The binding site on this DUF2141 domain-containing protein from Pseudoalteromonas posed a problem of mixed chemistry. Its strands exposed aromatic and aliphatic side chains beside charged ones, while its loops offered arginines, nonpolar patches and backbone amides. A partner had to cover the greasy surfaces without stranding the polar groups among them.

Target sequence: MTKHLTRTTALACILAALSTSAMAQDLTITFSGLAHHSGTLKLVGYDSPASFTQQQAWRVAEQHVSGTKPELILRDIEPGQYSFMVYQDLNNDGRLNRNRFGLPTEPYGFSNNATLTGAPQFPQLAVQVTQQNESLEIRLR

Starting design, a 66-residue minibinder: MLDPDFTPEEYDLLYSYYFLYYKFTPEYYKKYGSYPFFPEFFPKSFKDFLKNFKKYRKELKKEKKK

No experiment stood behind the structures or binding outcomes described here; all were predictions. Each trial modified the current lead, initially the starting design, and was compared with it.

## Trial 1: Positions 19 and 37

The first pair to consider, p.Phe19Leu with p.Phe37Tyr, improved predicted binding. In the binder's first helix, Phe19 had rested on target Ala119 and Pro120. Leucine kept Pro120 and reached target Phe52, Met85 and Phe110, suggesting a better fit to this nonpolar cluster. In the binder's loop, Tyr37 gave up phenylalanine's contact with target Leu96. Neither substitution was tested alone, and both were carried forward.

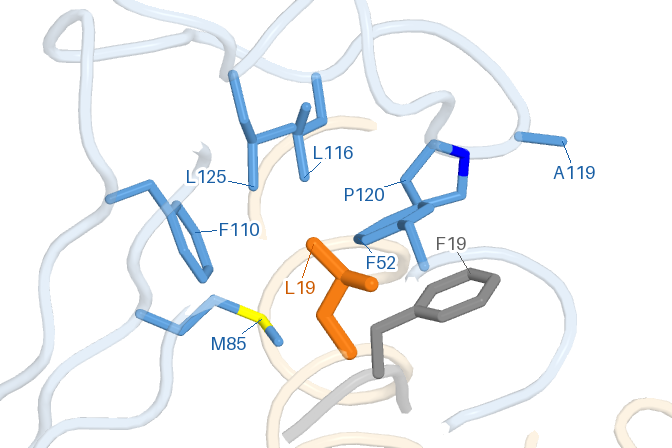
The p.Phe19Leu site, with the old side chain in gray, the new in orange, and target residues including Phe52, Met85, Phe110 and Pro120 in blue. Throughout, dashed lines are the polar contacts of just the one model drawn; the text counts only contacts that most of the models share.

## Trial 2: Positions 23 and 26

Together, p.Lys23Thr and p.Pro26Leu appeared highly beneficial to modelled binding. Binder Lys23 had engaged target Tyr46, Phe52 and Met85; the compact threonine lay against target Val44 and Met85 and hydrogen-bonded to Gln55. Binder Leu26 also met Gln55, where proline had made no lasting contact. The binder shifted, bringing its Tyr28 onto target Gly94 and Arg95. Removing a charge from nonpolar surroundings or a proline from a helix could each have helped. Both substitutions were kept.

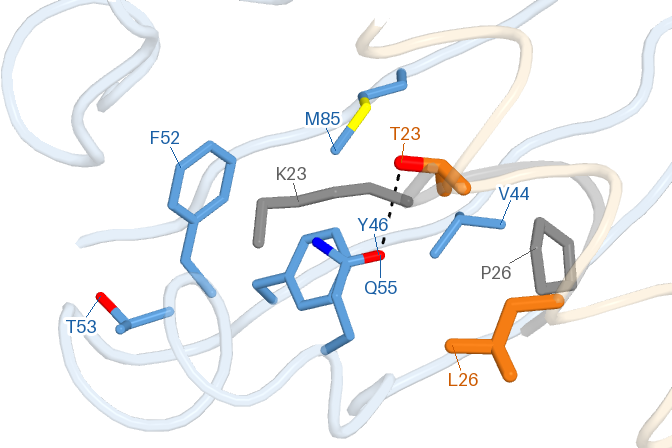
Substitutions p.Lys23Thr and p.Pro26Leu with target Val44, Phe52, Gln55 and Met85.

## Trial 3: Positions 25 and 55

The variant bearing p.Thr25Ser and p.Lys55Ala had a predicted affinity similar to that of the current lead. Binder position 25 had no persistent partner in either form, and in the second helix Ala55 preserved lysine's contact with target Phe101. Neither was adopted.

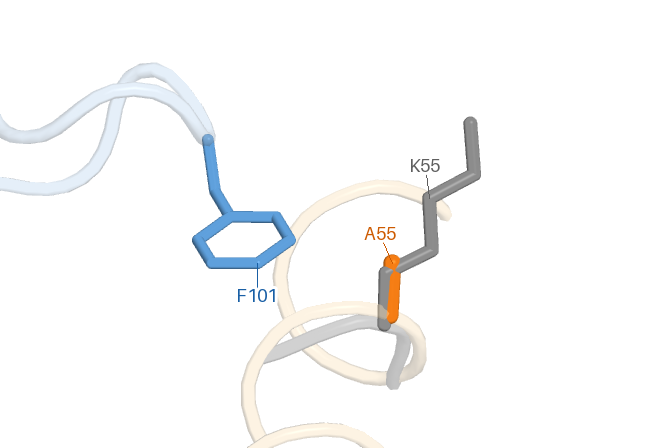
Substitution p.Lys55Ala beside target Phe101.

## Trial 4: Positions 17 and 22

The combination of p.Tyr17Leu and p.Tyr22Lys was predicted to weaken binding. Binder Leu17 retained target Pro104 and Tyr108 but lost Leu103, while Lys22 lay against target Gln55 as tyrosine had. Further along the same helix, binder Asp12 lost its backbone-to-backbone hydrogen bond with target Leu116, hinting at altered seating. The pair was dropped.

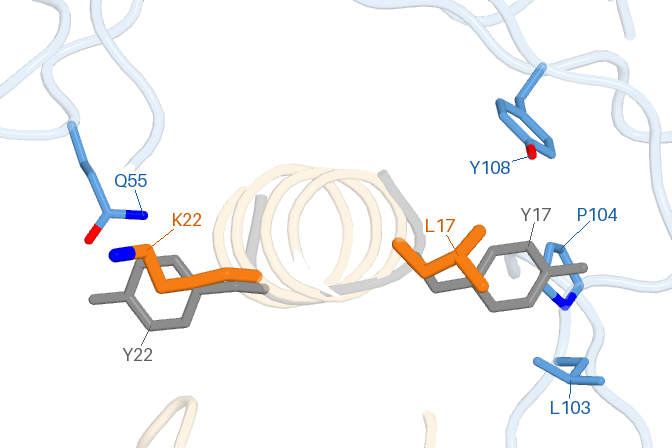
Substitutions p.Tyr17Leu and p.Tyr22Lys with target Gln55, Leu103, Pro104 and Tyr108.

## Trial 5: Positions 24 and 55

The computed effect of p.Phe24Tyr with p.Lys55Phe was strongly unfavorable for binding. Binder Phe24 had nestled among the target's strand residues Lys42, Val44, Met85, Val86 and Tyr87, and binder Lys55 against target Phe101. The variant could not be placed reliably and was discarded. A buried hydroxyl at position 24 was one possible cost.

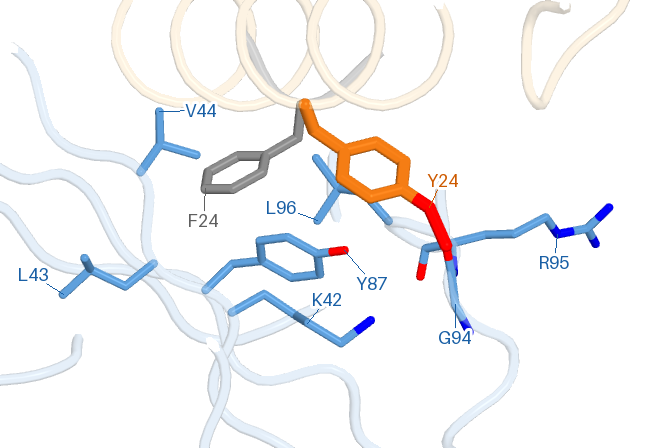
Substitution p.Phe24Tyr with target Lys42, Val44, Tyr87 and Leu96.

## Trial 6: Positions 24 and 52

Pairing p.Phe24Met with p.Asn52Phe greatly worsened predicted binding. It exchanged the binder's ring over the target strands for a flexible chain, and removed the asparagine that had hydrogen-bonded to the backbone of target Phe101. Either loss could have mattered, but no dependable arrangement emerged to distinguish them. The current lead stood.

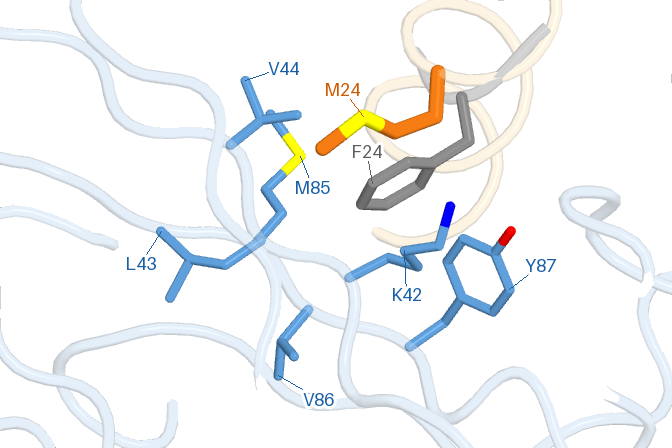
Substitution p.Phe24Met, overlaid on the earlier design's pose, with target Lys42, Val44, Met85 and Tyr87.

## Trial 7: Positions 16 and 37

In the models, p.Ser16Ala with p.Tyr37Glu appeared severely detrimental to binding. Binder Ala16 still touched target Tyr108 and Phe110 but lacked the hydroxyl that had bonded to Arg141. In the current lead, Tyr37 lay on target Arg98 and hydrogen-bonded to the backbone of Leu96. Glutamate offered a salt bridge to Arg98 instead, apparently too little compensation, and the pair was rejected.

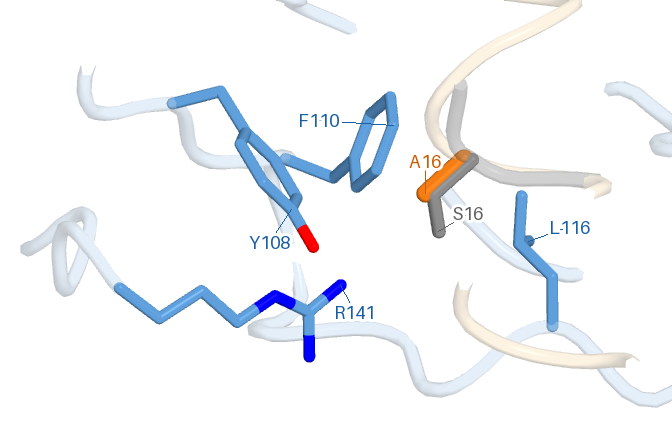
Substitution p.Ser16Ala with target Tyr108, Phe110, Leu116 and Arg141.

## Trial 8: Positions 15 and 27

With p.Tyr15His and p.Glu27Leu, computed affinity stayed near that of the current lead. The smaller ring of binder His15 still covered target Leu116 through Gly118 but missed Ala119. Binder Leu27 settled on target Val44 and Val60, which glutamate had only grazed. Gains and losses may have cancelled, and neither substitution was retained.

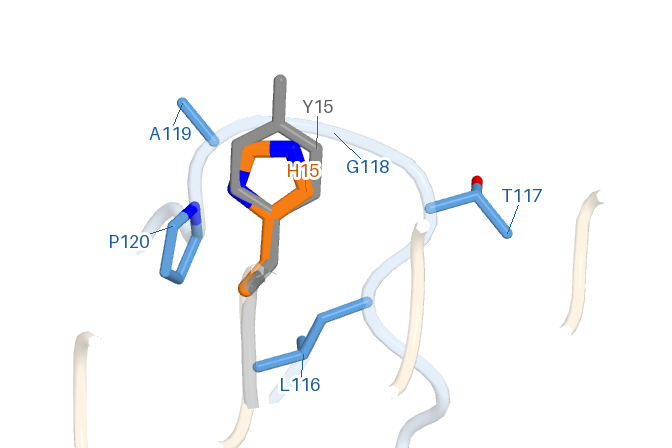
Substitution p.Tyr15His beside the target segment from Leu116 to Pro120.

## Trial 9: Position 17

On its own, p.Tyr17Leu was predicted to weaken binding sharply. The shorter side chain again kept target Pro104 and Tyr108 without reaching Leu103. The disturbance seemed to spread: binder Asp12 lost its salt bridge to target Arg141, and binder Tyr15 left target Leu116 and Thr117. The variant was set aside.

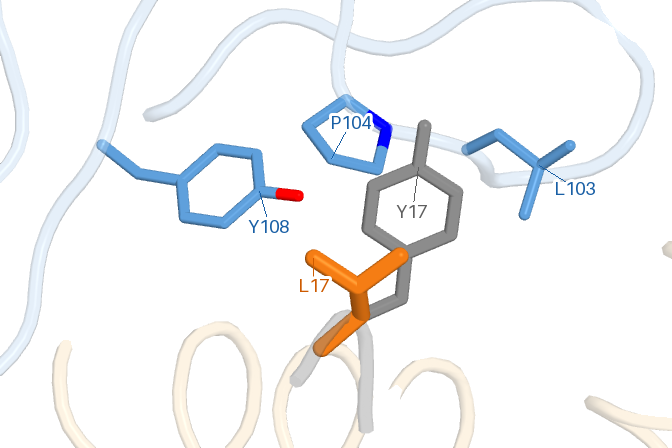
Substitution p.Tyr17Leu with target Leu103, Pro104 and Tyr108.

## Trial 10: Positions 24 and 41

For p.Phe24Arg with p.Phe41His, the predicted effect on binding was very unfavorable. Binder Phe41 had bonded to target Arg98 through its backbone, which histidine could in principle also do, whereas Arg24 brought charge to a largely nonpolar seat. Arginine was thus the likelier cause, although no trustworthy complex was obtained to support this. Both were discarded.

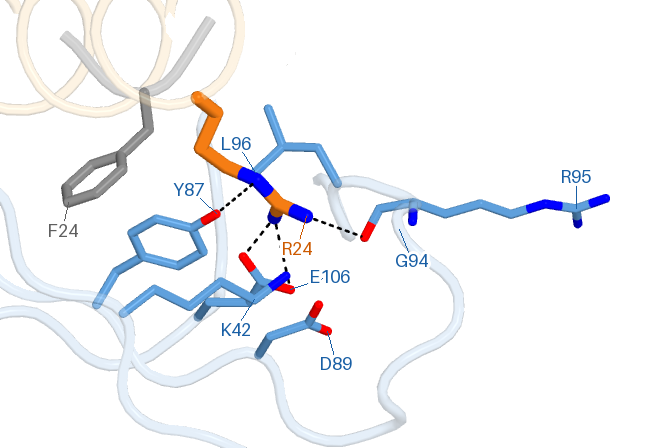
Substitution p.Phe24Arg with target Lys42, Tyr87, Asp89 and Arg95.

## Trial 11: Positions 23 and 37

Another pair to consider, p.Thr23Phe and p.Tyr37Phe, made modelled binding much worse. Binder Thr23 had fitted against target Val44 and Met85 while bonding to Gln55; a phenyl ring could not supply that bond and may have been too bulky. Binder position 37, previously beside target Leu96 and Arg98, also lost a hydroxyl. The variant's placement remained uncertain, and it was not kept.

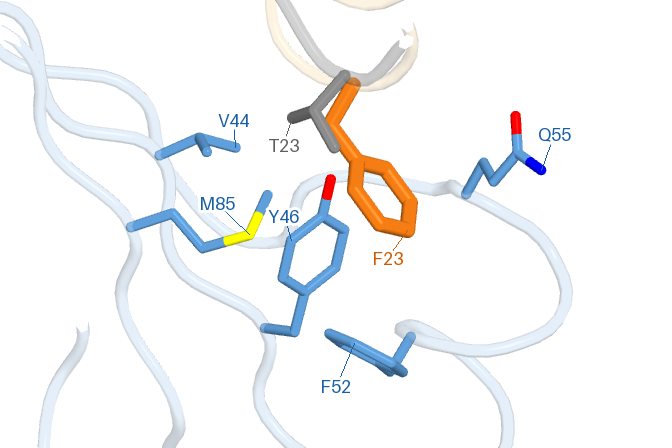
Substitution p.Thr23Phe with target Val44, Tyr46, Phe52, Gln55 and Met85.

## Trial 12: Position 36

The single substitution p.Pro36Glu appeared highly detrimental to predicted binding. Binder Pro36 had held target Arg95 through both packing and a backbone hydrogen bond. Glutamate maintained neither, and neighboring Tyr37 lost its bond to target Leu96. Proline, whose ring restricts the backbone and plausibly organized this loop, stayed in place.

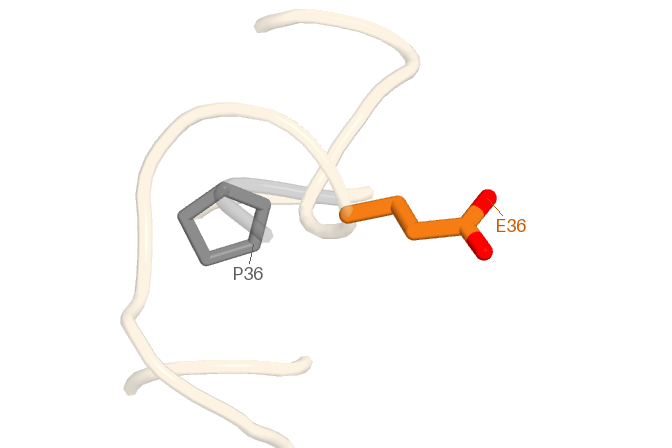
Substitution p.Pro36Glu, with the old binder overlaid on the new pose and no target residue near enough to draw.

## Trial 13: Position 55

The p.Lys55Ala variant had about the same expected affinity as the current lead. As in trial 3, alanine touched target Phe101 just as lysine had, suggesting that the long chain and its charge contributed little. The binder retained Lys55.

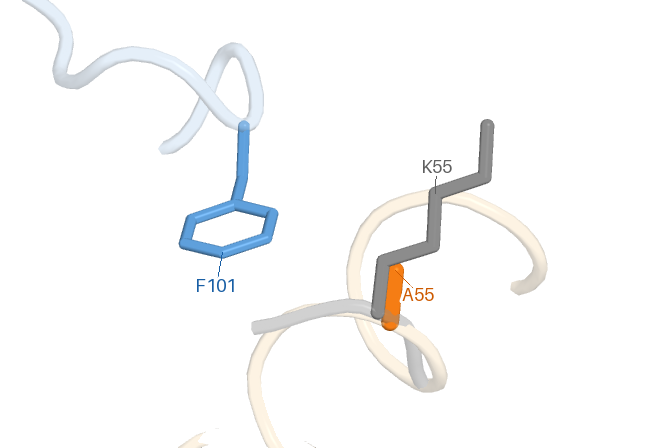
Substitution p.Lys55Ala next to target Phe101.

## Trial 14: Positions 36 and 59

Introducing p.Pro36Trp and p.Glu59Gly was predicted to weaken binding greatly. Binder Trp36 abandoned proline's hold on target Arg95, and binder Tyr28 lost that arginine too. In the second helix, Gly59 gave up a salt bridge to target Arg100 and contact with Phe101. The result fitted a need for proline in the loop, though glycine may have shared responsibility. Neither was adopted.

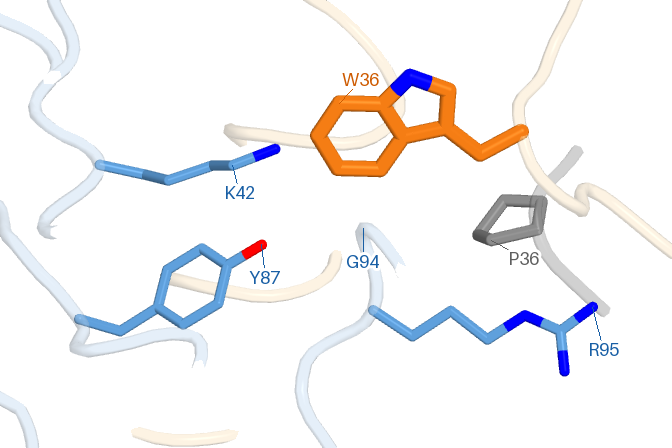
Substitution p.Pro36Trp with target Lys42, Tyr87, Gly94 and Arg95.

## Trial 15: Position 21

The modelled effect of p.Tyr21Lys was unfavorable for binding. Binder Tyr21 had leaned on target Arg98 and hydrogen-bonded to it. Lysine put a positive charge beside that arginine, probably turning attraction into repulsion, and tyrosine was retained.

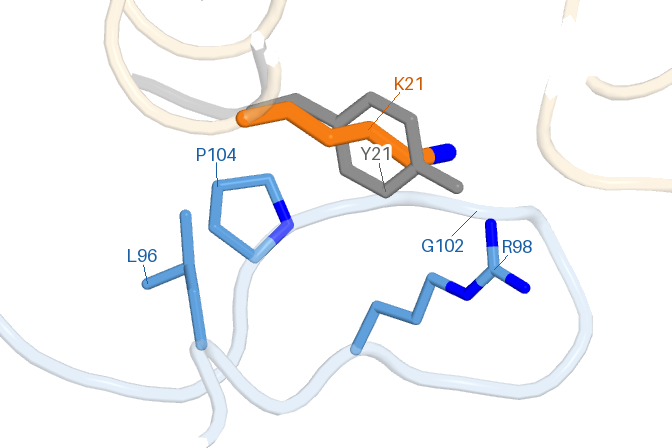
Substitution p.Tyr21Lys with target Leu96, Arg98, Gly102 and Pro104.

## Trial 16: Positions 28 and 37

Taken together, p.Tyr28Asp and p.Tyr37Asp left computed binding far poorer. Binder Tyr28 had engaged target Gly94 and Arg95, and binder Tyr37 had engaged target Leu96 and Arg98. Neither aspartate found a stable partner. Opposite charge apparently could not replace the reach and surface of the rings, and the pair was dropped.

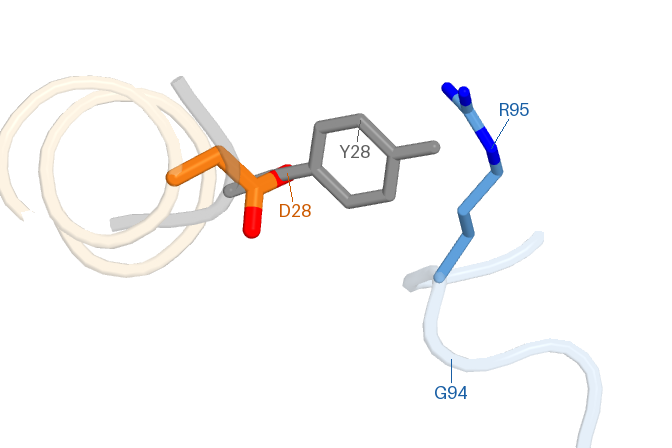
Substitution p.Tyr28Asp with target Gly94 and Arg95.

## Trial 17: Positions 11 and 17

Jointly, p.Tyr11Lys and p.Tyr17Leu appeared beneficial to predicted binding. Binder Lys11 touched target Thr117 as tyrosine had, and binder Leu17 once more kept target Pro104 and Tyr108 while losing Leu103. Binder Leu20 traded target Phe110 for Leu96 and Pro104, and binder Tyr21 also gained Pro104. Since Leu17 alone had fared badly, Lys11 evidently changed its effect, but the contacts did not explain how. Both were carried forward.

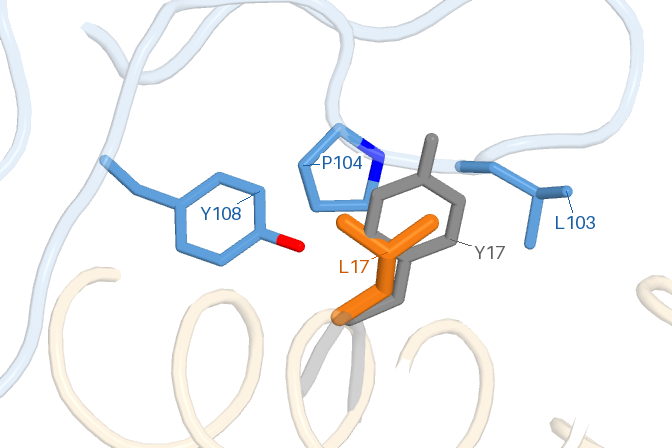
Substitution p.Tyr17Leu beside target Leu103, Pro104 and Tyr108.

## Trial 18: Position 22

The p.Tyr22Lys variant had lower predicted affinity than the current lead. Binder Tyr22 had rested on target Gln55, which lysine now merely brushed. As in trial 4, binder Asp12 lost its contact with target Thr115 and its backbone pairing with Leu116, suggesting that the ring helped seat the helix. Tyrosine remained.

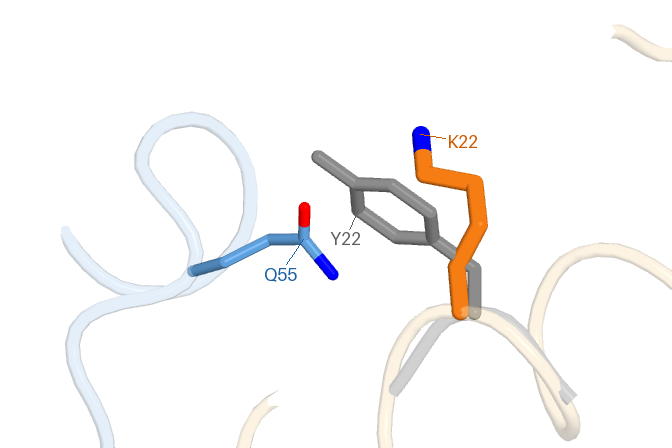
Substitution p.Tyr22Lys beside target Gln55.

## Trial 19: Position 44

In the binder's loop, p.Lys44Met was predicted to strengthen binding. Lysine had made no lasting contact, and methionine only skimmed target Arg98 and Gly102, but binder Glu40 gained a salt bridge to Arg98. Removing a nearby positive charge may have allowed that pairing. The substitution was kept.

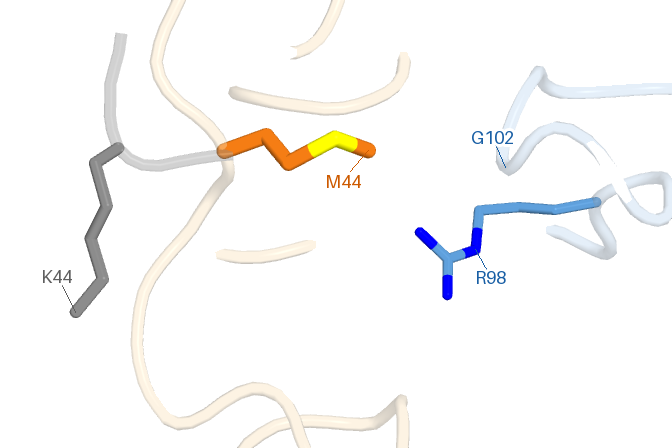
Substitution p.Lys44Met with target Arg98 and Gly102.

## What the site favored

The best design came from trial 19 and carried p.Tyr11Lys, p.Tyr17Leu, p.Phe19Leu, p.Lys23Thr, p.Pro26Leu, p.Phe37Tyr and p.Lys44Met. It was predicted to bind far better than the starting design, through a confidently modelled interface.

Final sequence: MLDPDFTPEEKDLLYSLYLLYYTFTLEYYKKYGSYPYFPEFFPMSFKDFLKNFKKYRKELKKEKKK

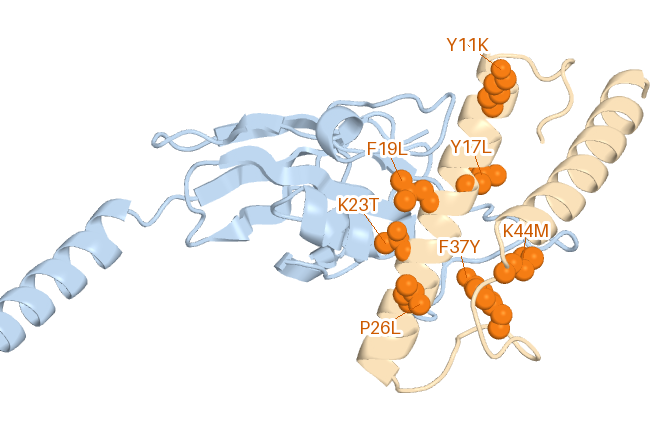
The whole final complex, with the target in pale blue, the binder in pale orange, and side chains that differ from the start as orange spheres.

The predictions favored a first helix that laid Leu19, Leu20 and Phe24 on the target's nonpolar surface, with a small threonine at position 23. At one edge, binder Asp12 and Ser16 supplied polar partners for target Arg141; at another, binder Tyr22 and Leu26 covered target Gln55. The target's Arg95 and Arg98 were best met by binder tyrosines at 21, 28 and 37, supported by Pro36, an acidic Glu40 and an uncharged residue at 44. The second helix covered target Phe101 and Leu103, largely with aromatic rings, and accepted either lysine or alanine at 55.

The predictions disfavored lysine at binder positions 21 and 22 and the loss of Pro36. On the less direct evidence of paired substitutions, they also argued against replacing Phe24, putting a bulky ring at 23, removing the hydroxyl at 16, or exchanging Tyr28 and Tyr37 for acids. Leucine at 17 was favored only in the company of Lys11.